Stepwise changes to a minibinder against N-acetylmuramoyl-L-alanine amidase

The target is N-acetylmuramoyl-L-alanine amidase.

Target sequence: MKVALVIGHTKTKDKGAFSNQLRQTEFDYNLQVAEALKAINPSMFDIYTHEIQDYYQRQKGMAYKLNQKTYDLVIEMHFNSASVTANGTETLYYFNSKKGKEYAEILSKKISEDFGTKLRGVNGAKALVNKNDRGYWFVYLPKAPAVMLEPFFGSNPAEAEKFKDVSKYARSIYNAILKFK

Starting binder: MTFEELLEKLQQMRIDFVEEYENHPKYQEVLNKLTDAFYEYDDVEEPTEEEREKLLEKIEELEKVIEEL

Predicted structure:
Amino acid sequence: MKVALVIGHTKTKDKGAFSNQLRQTEFDYNLQVAEALKAINPSMFDIYTHEIQDYYQRQKGMAYKLNQKTYDLVIEMHFNSASVTANGTETLYYFNSKKGKEYAEILSKKISEDFGTKLRGVNGAKALVNKNDRGYWFVYLPKAPAVMLEPFFGSNPAEAEKFKDVSKYARSIYNAILKFK
Amino acid sequence: MTFEELLEKLQQMRIDFVEEYENHPKYQEVLNKLTDAFYEYDDVEEPTEEEREKLLEKIEELEKVIEEL
Repeated sequence: MKVALVIGHTKTKDKGAFSNQLRQTEFDYNLQVAEALKAINPSMFDIYTHEIQDYYQRQKGMAYKLNQKTYDLVIEMHFNSASVTANGTETLYYFNSKKGKEYAEILSKKISEDFGTKLRGVNGAKALVNKNDRGYWFVYLPKAPAVMLEPFFGSNPAEAEKFKDVSKYARSIYNAILKFK
Repeated sequence: MTFEELLEKLQQMRIDFVEEYENHPKYQEVLNKLTDAFYEYDDVEEPTEEEREKLLEKIEELEKVIEEL
């Protein structure tokens, strides 16, 4: 099993949502999680970051890099942000990807089980079908199955608190990946 | 149908629309309407009967839009 971990947003100019409860941006939090995952199994994971500001060119360039290797799955790592009461776990996938749907459901279900979060969408999986859907180009362009992981709402203090333990969250992701066929 | 079942139906309508209408002149316009509706209701926590009825009405409106293509 070989997995690419792509950190959502960018290192500098677009670091994603800021979670008051975590006191971190999306980018900084998810980089820590990805590094924790790689520490669990260094040979299973490659970590990628984005640099390009234009979203389509960002995702096109990332797909080009990812396609230089053979991956069983590509995960772009995020967390949601909305109202302070919005909650739940979801994983987004390309609507026409059977593997993407399967992996999205396994990831979301394991995380929901381990953290007690609600499953969003259909069994924790949300299909992206419109090029205007946020994340469409990421799940569409890579040759490997590609998903976007949205485990909780950083804007929700109670939910974000559950995910402060980076090691626990990384372990949950790792154990979900072990359930893949 | 429960609210959750209606939301699942709306998601399936989006998928079916792409598969059937991707070459239609109004493809992107109608897909955007389906998409906007889906995301309006996707975030609803503990849906009320009123919210369930509004989602049903929206689905029926969109079904008519598609039927008229």

Every structure and every shift in binding described here comes from prediction, not from measurement.

Mutant 1. T35H is predicted to impair binding relative to the starting design. T35, in the binder's second helix, forms a hydrogen bond with target N130. Histidine is bulkier and may not fit where the short threonine does, but the mutant cannot be placed reliably on the target, so the cause is uncertain. The starting design remains the current lead.

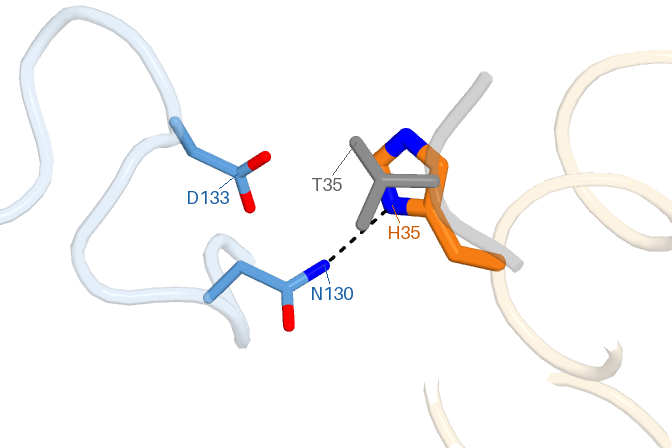
T35H beside target N130 and D133, with the old side chain in gray, the new one in orange and target residues in blue. The close-ups each come from a single predicted structure, whose polar contacts are dashed; the description keeps to bonds found in a majority of the models.

Mutant 2. With E45N, predicted affinity rises. Binder E45, in the loop after helix 2, rests against target T85 and hydrogen-bonds to N87 and the backbone of A86, whereas asparagine only grazes target N87 and K118. The gains lie elsewhere: binder Q11 settles against target V122 and A127, and binder D42 bonds to the backbone of target G121. A shorter, neutral loop residue may let the helices seat better. This mutant becomes the current lead.

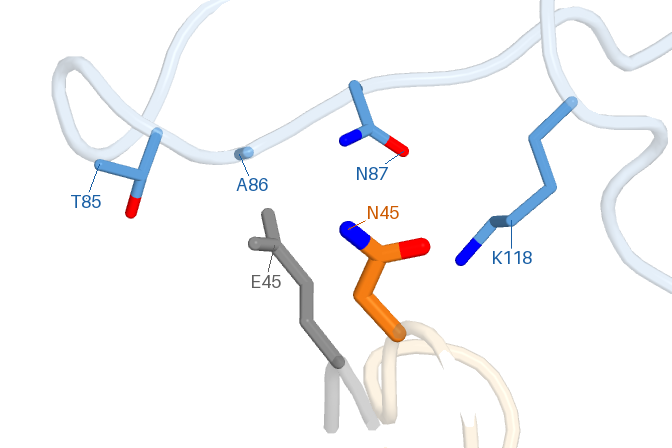
E45N with target T85, A86, N87 and K118.

Mutant 3. Q11E is disfavored by the calculation. In helix 1, glutamate keeps the glutamine's contact with target A127, including the hydrogen bond to its backbone, but loses touch with target V122. Binder D42 also gives up its bond to target G121, while binder N45 comes to rest on target K118. The losses seem to outweigh the gain in this setting, and the current lead stands.

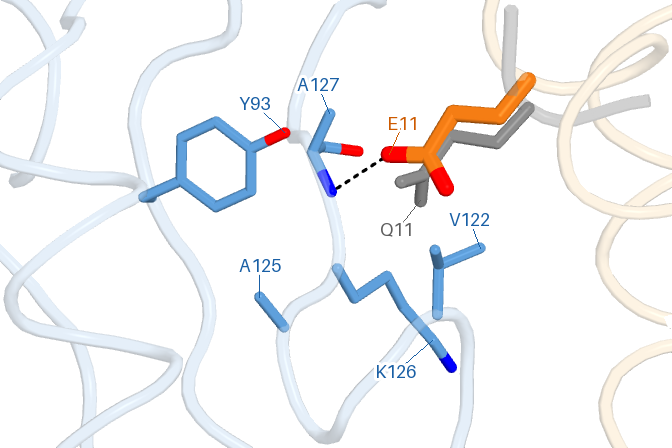
Q11E near target Y93, V122, K126 and A127.

Mutant 4. F38Y/D42N is expected to reduce affinity. Both helix 2 residues engage target K126 in the current lead, F38 by lying against it and D42 through a salt bridge. Asparagine would ease repulsion from nearby target E90 but forfeit that bridge, and tyrosine adds a hydroxyl that needs room. No dependable model of the complex emerges, and neither change can be blamed alone. Both are dropped.

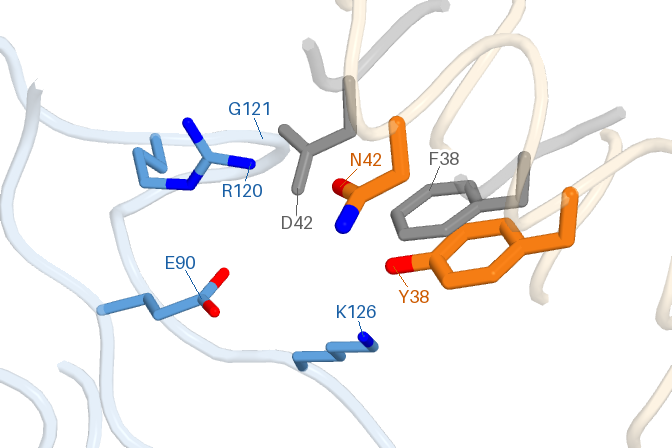
F38Y/D42N among target E90, R120, G121 and K126.

Mutant 5. Predicted affinity falls with E8M/Q28N. Binder E8, in helix 1, lies against target V122, and binder Q28, in helix 2, hydrogen-bonds to target N130. Methionine removes a charge and asparagine shortens the amide's reach. Either might matter, but the mutant's position on the target is too uncertain to tell. The current lead is retained.

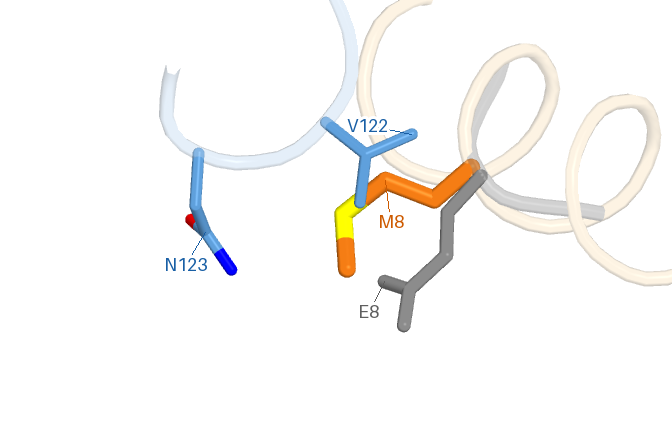
E8M next to target V122 and N123.

Mutant 6. E19K/Y27F is predicted to improve binding. In helix 1, E19 hardly reaches target F95, whereas lysine lies against it and hydrogen-bonds to target N96. Binder I15 gains contact with target A127, and binder N45 and the D42 backbone bond to target K118, although binder Q28 and N32 lose their bonds to target N130. Position 27, in helix 2, has no lasting target contact with either ring. Lysine is thus the more visible contributor, but an indirect effect of phenylalanine cannot be excluded. Both changes enter the current lead.

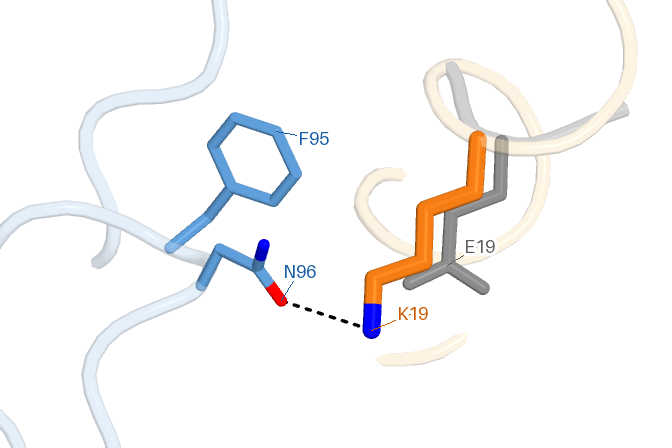
E19K with target F95 and N96.

Mutant 7. Q11E/E68K is favored by the calculation. This time E11 keeps both the contact with target V122 and the bond to the A127 backbone. New hydrogen bonds join binder R14 to that same backbone, the binder V44 backbone to target K118, and binder N45 to target N87. Binder K19 loses its bond to target N96, and N45 no longer nestles against target K118. Position 68, in helix 3, stays off the interface. Since Q11E alone is disfavored in mutant 3, the difference may come from E68K, from the E19K/Y27F background, or from both. The pair is carried forward in the current lead.

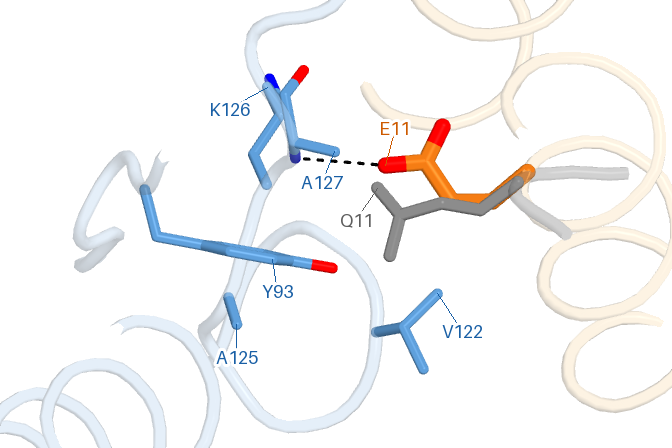
Q11E alongside target Y93, V122, K126 and A127.

Mutant 8. E8W/D43W is expected to reduce affinity sharply. Binder W8 lies against target G121 and V122 and bonds to the G121 backbone. In helix 2, W43 trades the aspartate's salt bridge with target R120 for contact with target A82 and F153. Although some other contacts form, binder E11 and F38 lose target V122, and binder L31 loses target V129. The large rings may unsettle the helices, and the missing salt bridge may add to the cost. Neither change is kept.

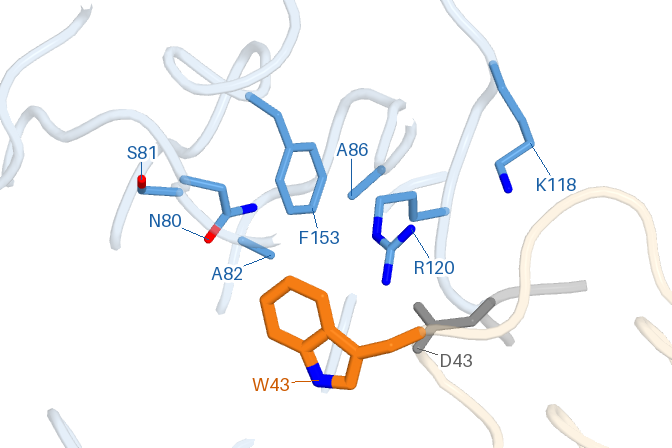
D43W with surrounding target residues, including A82, K118, R120 and F153.

Mutant 9. The calculation strongly disfavors E11Y/N45Y. In the current lead, E11 bonds to the backbone of target A127, and N45 bonds to target N87 and K118. Tyrosine may be too large to reproduce these interactions at one or both sites, though the mutant yields no trustworthy bound structure to check. It is set aside.

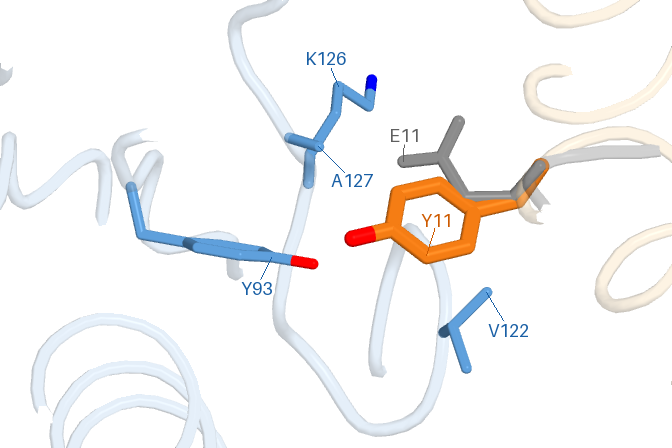
E11Y, overlaid on the earlier design's pose, near target Y93, V122, K126 and A127.

Mutant 10. With D42Y/E57K, predicted affinity falls steeply. Binder Y42 hydrogen-bonds to target E90 and lies against R120, G121 and K126, but the aspartate's salt bridge to K126 and the bonds to G121 and K118 disappear. Binder R14 and I15 also lose their hold on target A127. Position 57, in helix 3, makes no persistent contact either way. Relieving the repulsion from target E90 probably does not repay these losses, although the changes are not tested separately. The current lead holds.

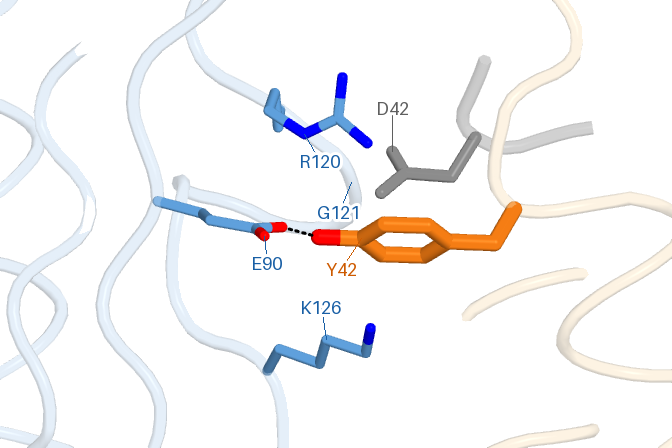
D42Y amid target E90, R120, G121 and K126.

Mutant 11. E11I is predicted to impair binding severely. Isoleucine has no polar side-chain group to bond with the backbone of target A127, and it only brushes that residue while losing target V122. Binder R14 and I15 also let go of A127, and binder K19 leaves target F95. New polar contacts with target D133 and N130 evidently do not compensate. This single change suggests that helix 1 sits best with a flexible, polar residue here, and E11 stays.

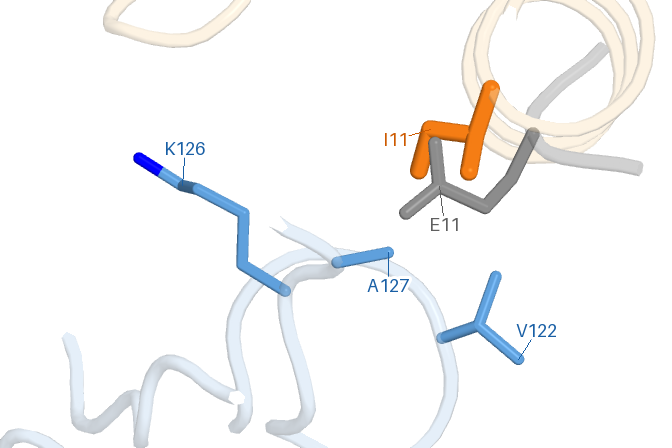
E11I beside target V122, K126 and A127.

Mutant 12. R14F/N45S is heavily disfavored by the calculation. Binder R14, in helix 1, bonds to the backbone of target A127 and leans on V129. Phenylalanine could supply nonpolar contact but not that bond, while serine at binder position 45 may be too short to link target N87 and K118. These remain guesses, because the bound arrangement is poorly defined. Both changes are discarded.

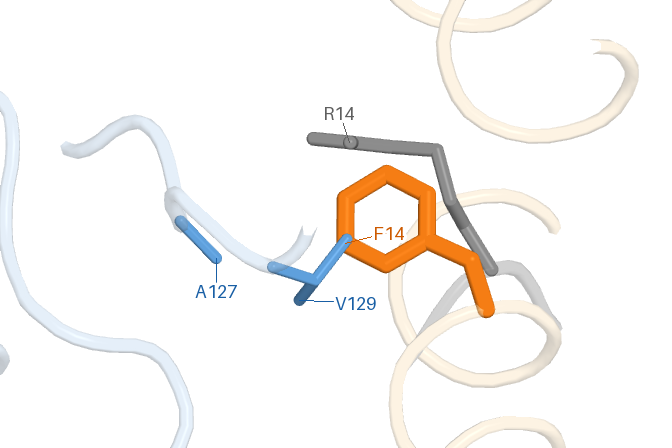
R14F with target A127 and V129.

Mutant 13. N32E leaves predicted affinity about the same. Binder N32, in helix 2, only skims target N130 in the current lead, and glutamate makes no consistent contact, so there appears to be little to lose. The change is not adopted.

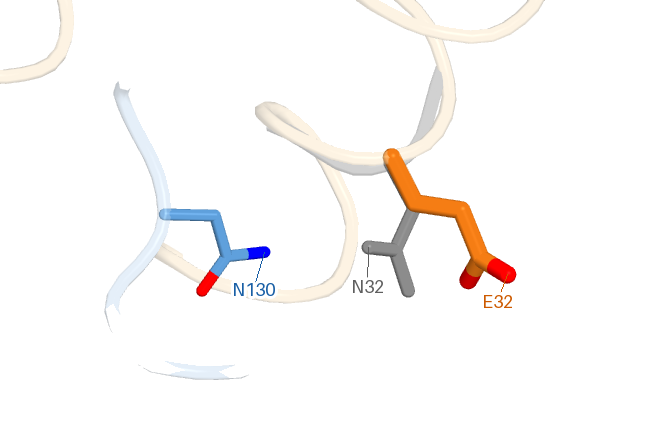
N32E near target N130.

Mutant 14. K19Y is expected to reduce affinity. Tyrosine preserves the contact with target F95 and both touches and hydrogen-bonds to target N96, so its local contacts do not explain the result. Farther away, binder N45 loses its bond to target N87, which may contribute. The current lead keeps K19.

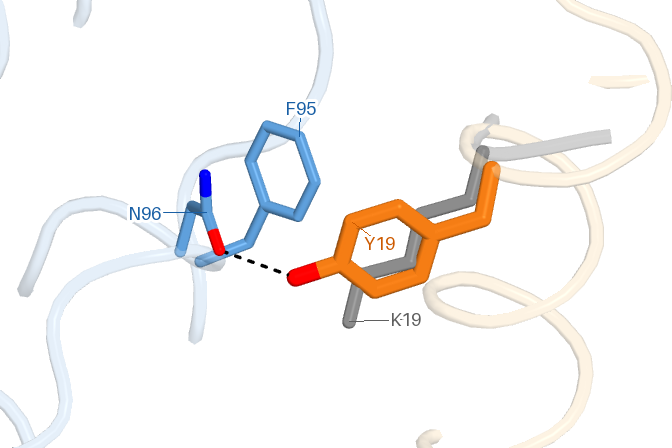
K19Y next to target F95 and N96.

Mutant 15. E8L makes predicted affinity fall markedly. Leucine rests against target V122 just as glutamate does, leaving no explanation in the contacts. Glutamate's charge or polarity may matter, which would fit the other mutants with nonpolar residues at binder position 8. E8 is retained.

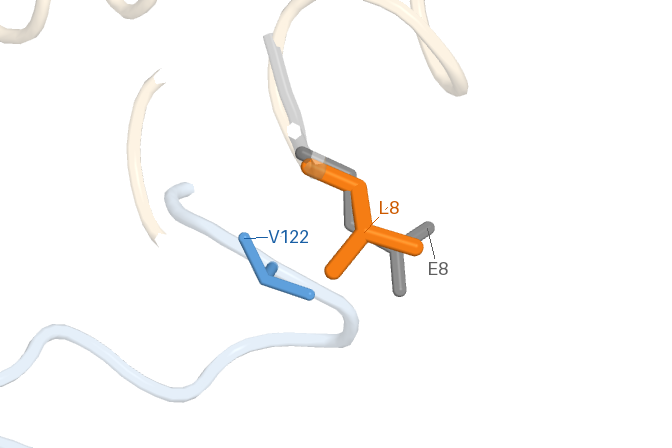
E8L against target V122.

The best design overall is mutant 7, which carries Q11E/E19K/Y27F/E45N/E68K. It is predicted to bind far better than the starting design, and its interface is modelled with confidence.

Final binder: MTFEELLEKLEQMRIDFVKEYENHPKFQEVLNKLTDAFYEYDDVNEPTEEEREKLLEKIEELEKVIEKL

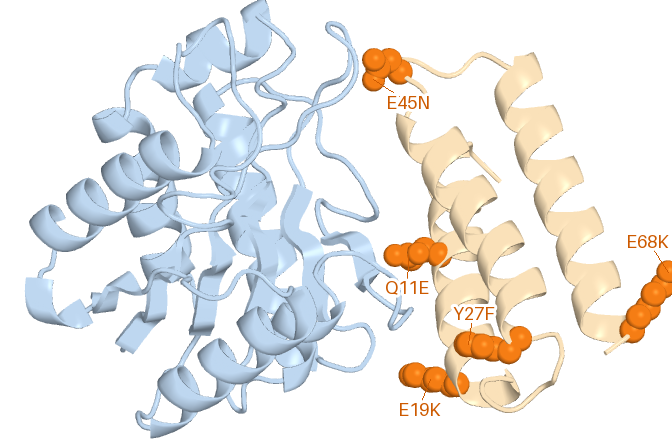
The final complex, with the target in pale blue, the binder in pale orange and side chains that differ from the start as orange spheres.

The predictions favor a binder that combines nonpolar contact with hydrogen bonds to the target's backbone. On helix 1, this means long polar side chains, E11 and R14, reaching the backbone of target A127, while nonpolar I15 and V18 and the flexible K19 cover target F95. Binder position 8 is best left as glutamate, even beside the nonpolar target V122. The preference for glutamate over glutamine at position 11 is unsettled, since it is favored only in company with other changes.

On helix 2, the favored design sets nonpolar L31 against target V129 and aromatic F38 and Y39 against target K126, with acidic D42 and D43 pairing with target K126 and R120. In the following loop, the compact, neutral N45 suits target N87 and K118. The calculations argue against aliphatic replacements at binder positions 8 and 11, tyrosine at 19 and histidine at 35. Less directly, from paired changes, they also discourage aromatic rings in place of the polar residues at 8, 11, 14, 42, 43 and 45, even where a ring makes new contacts of its own.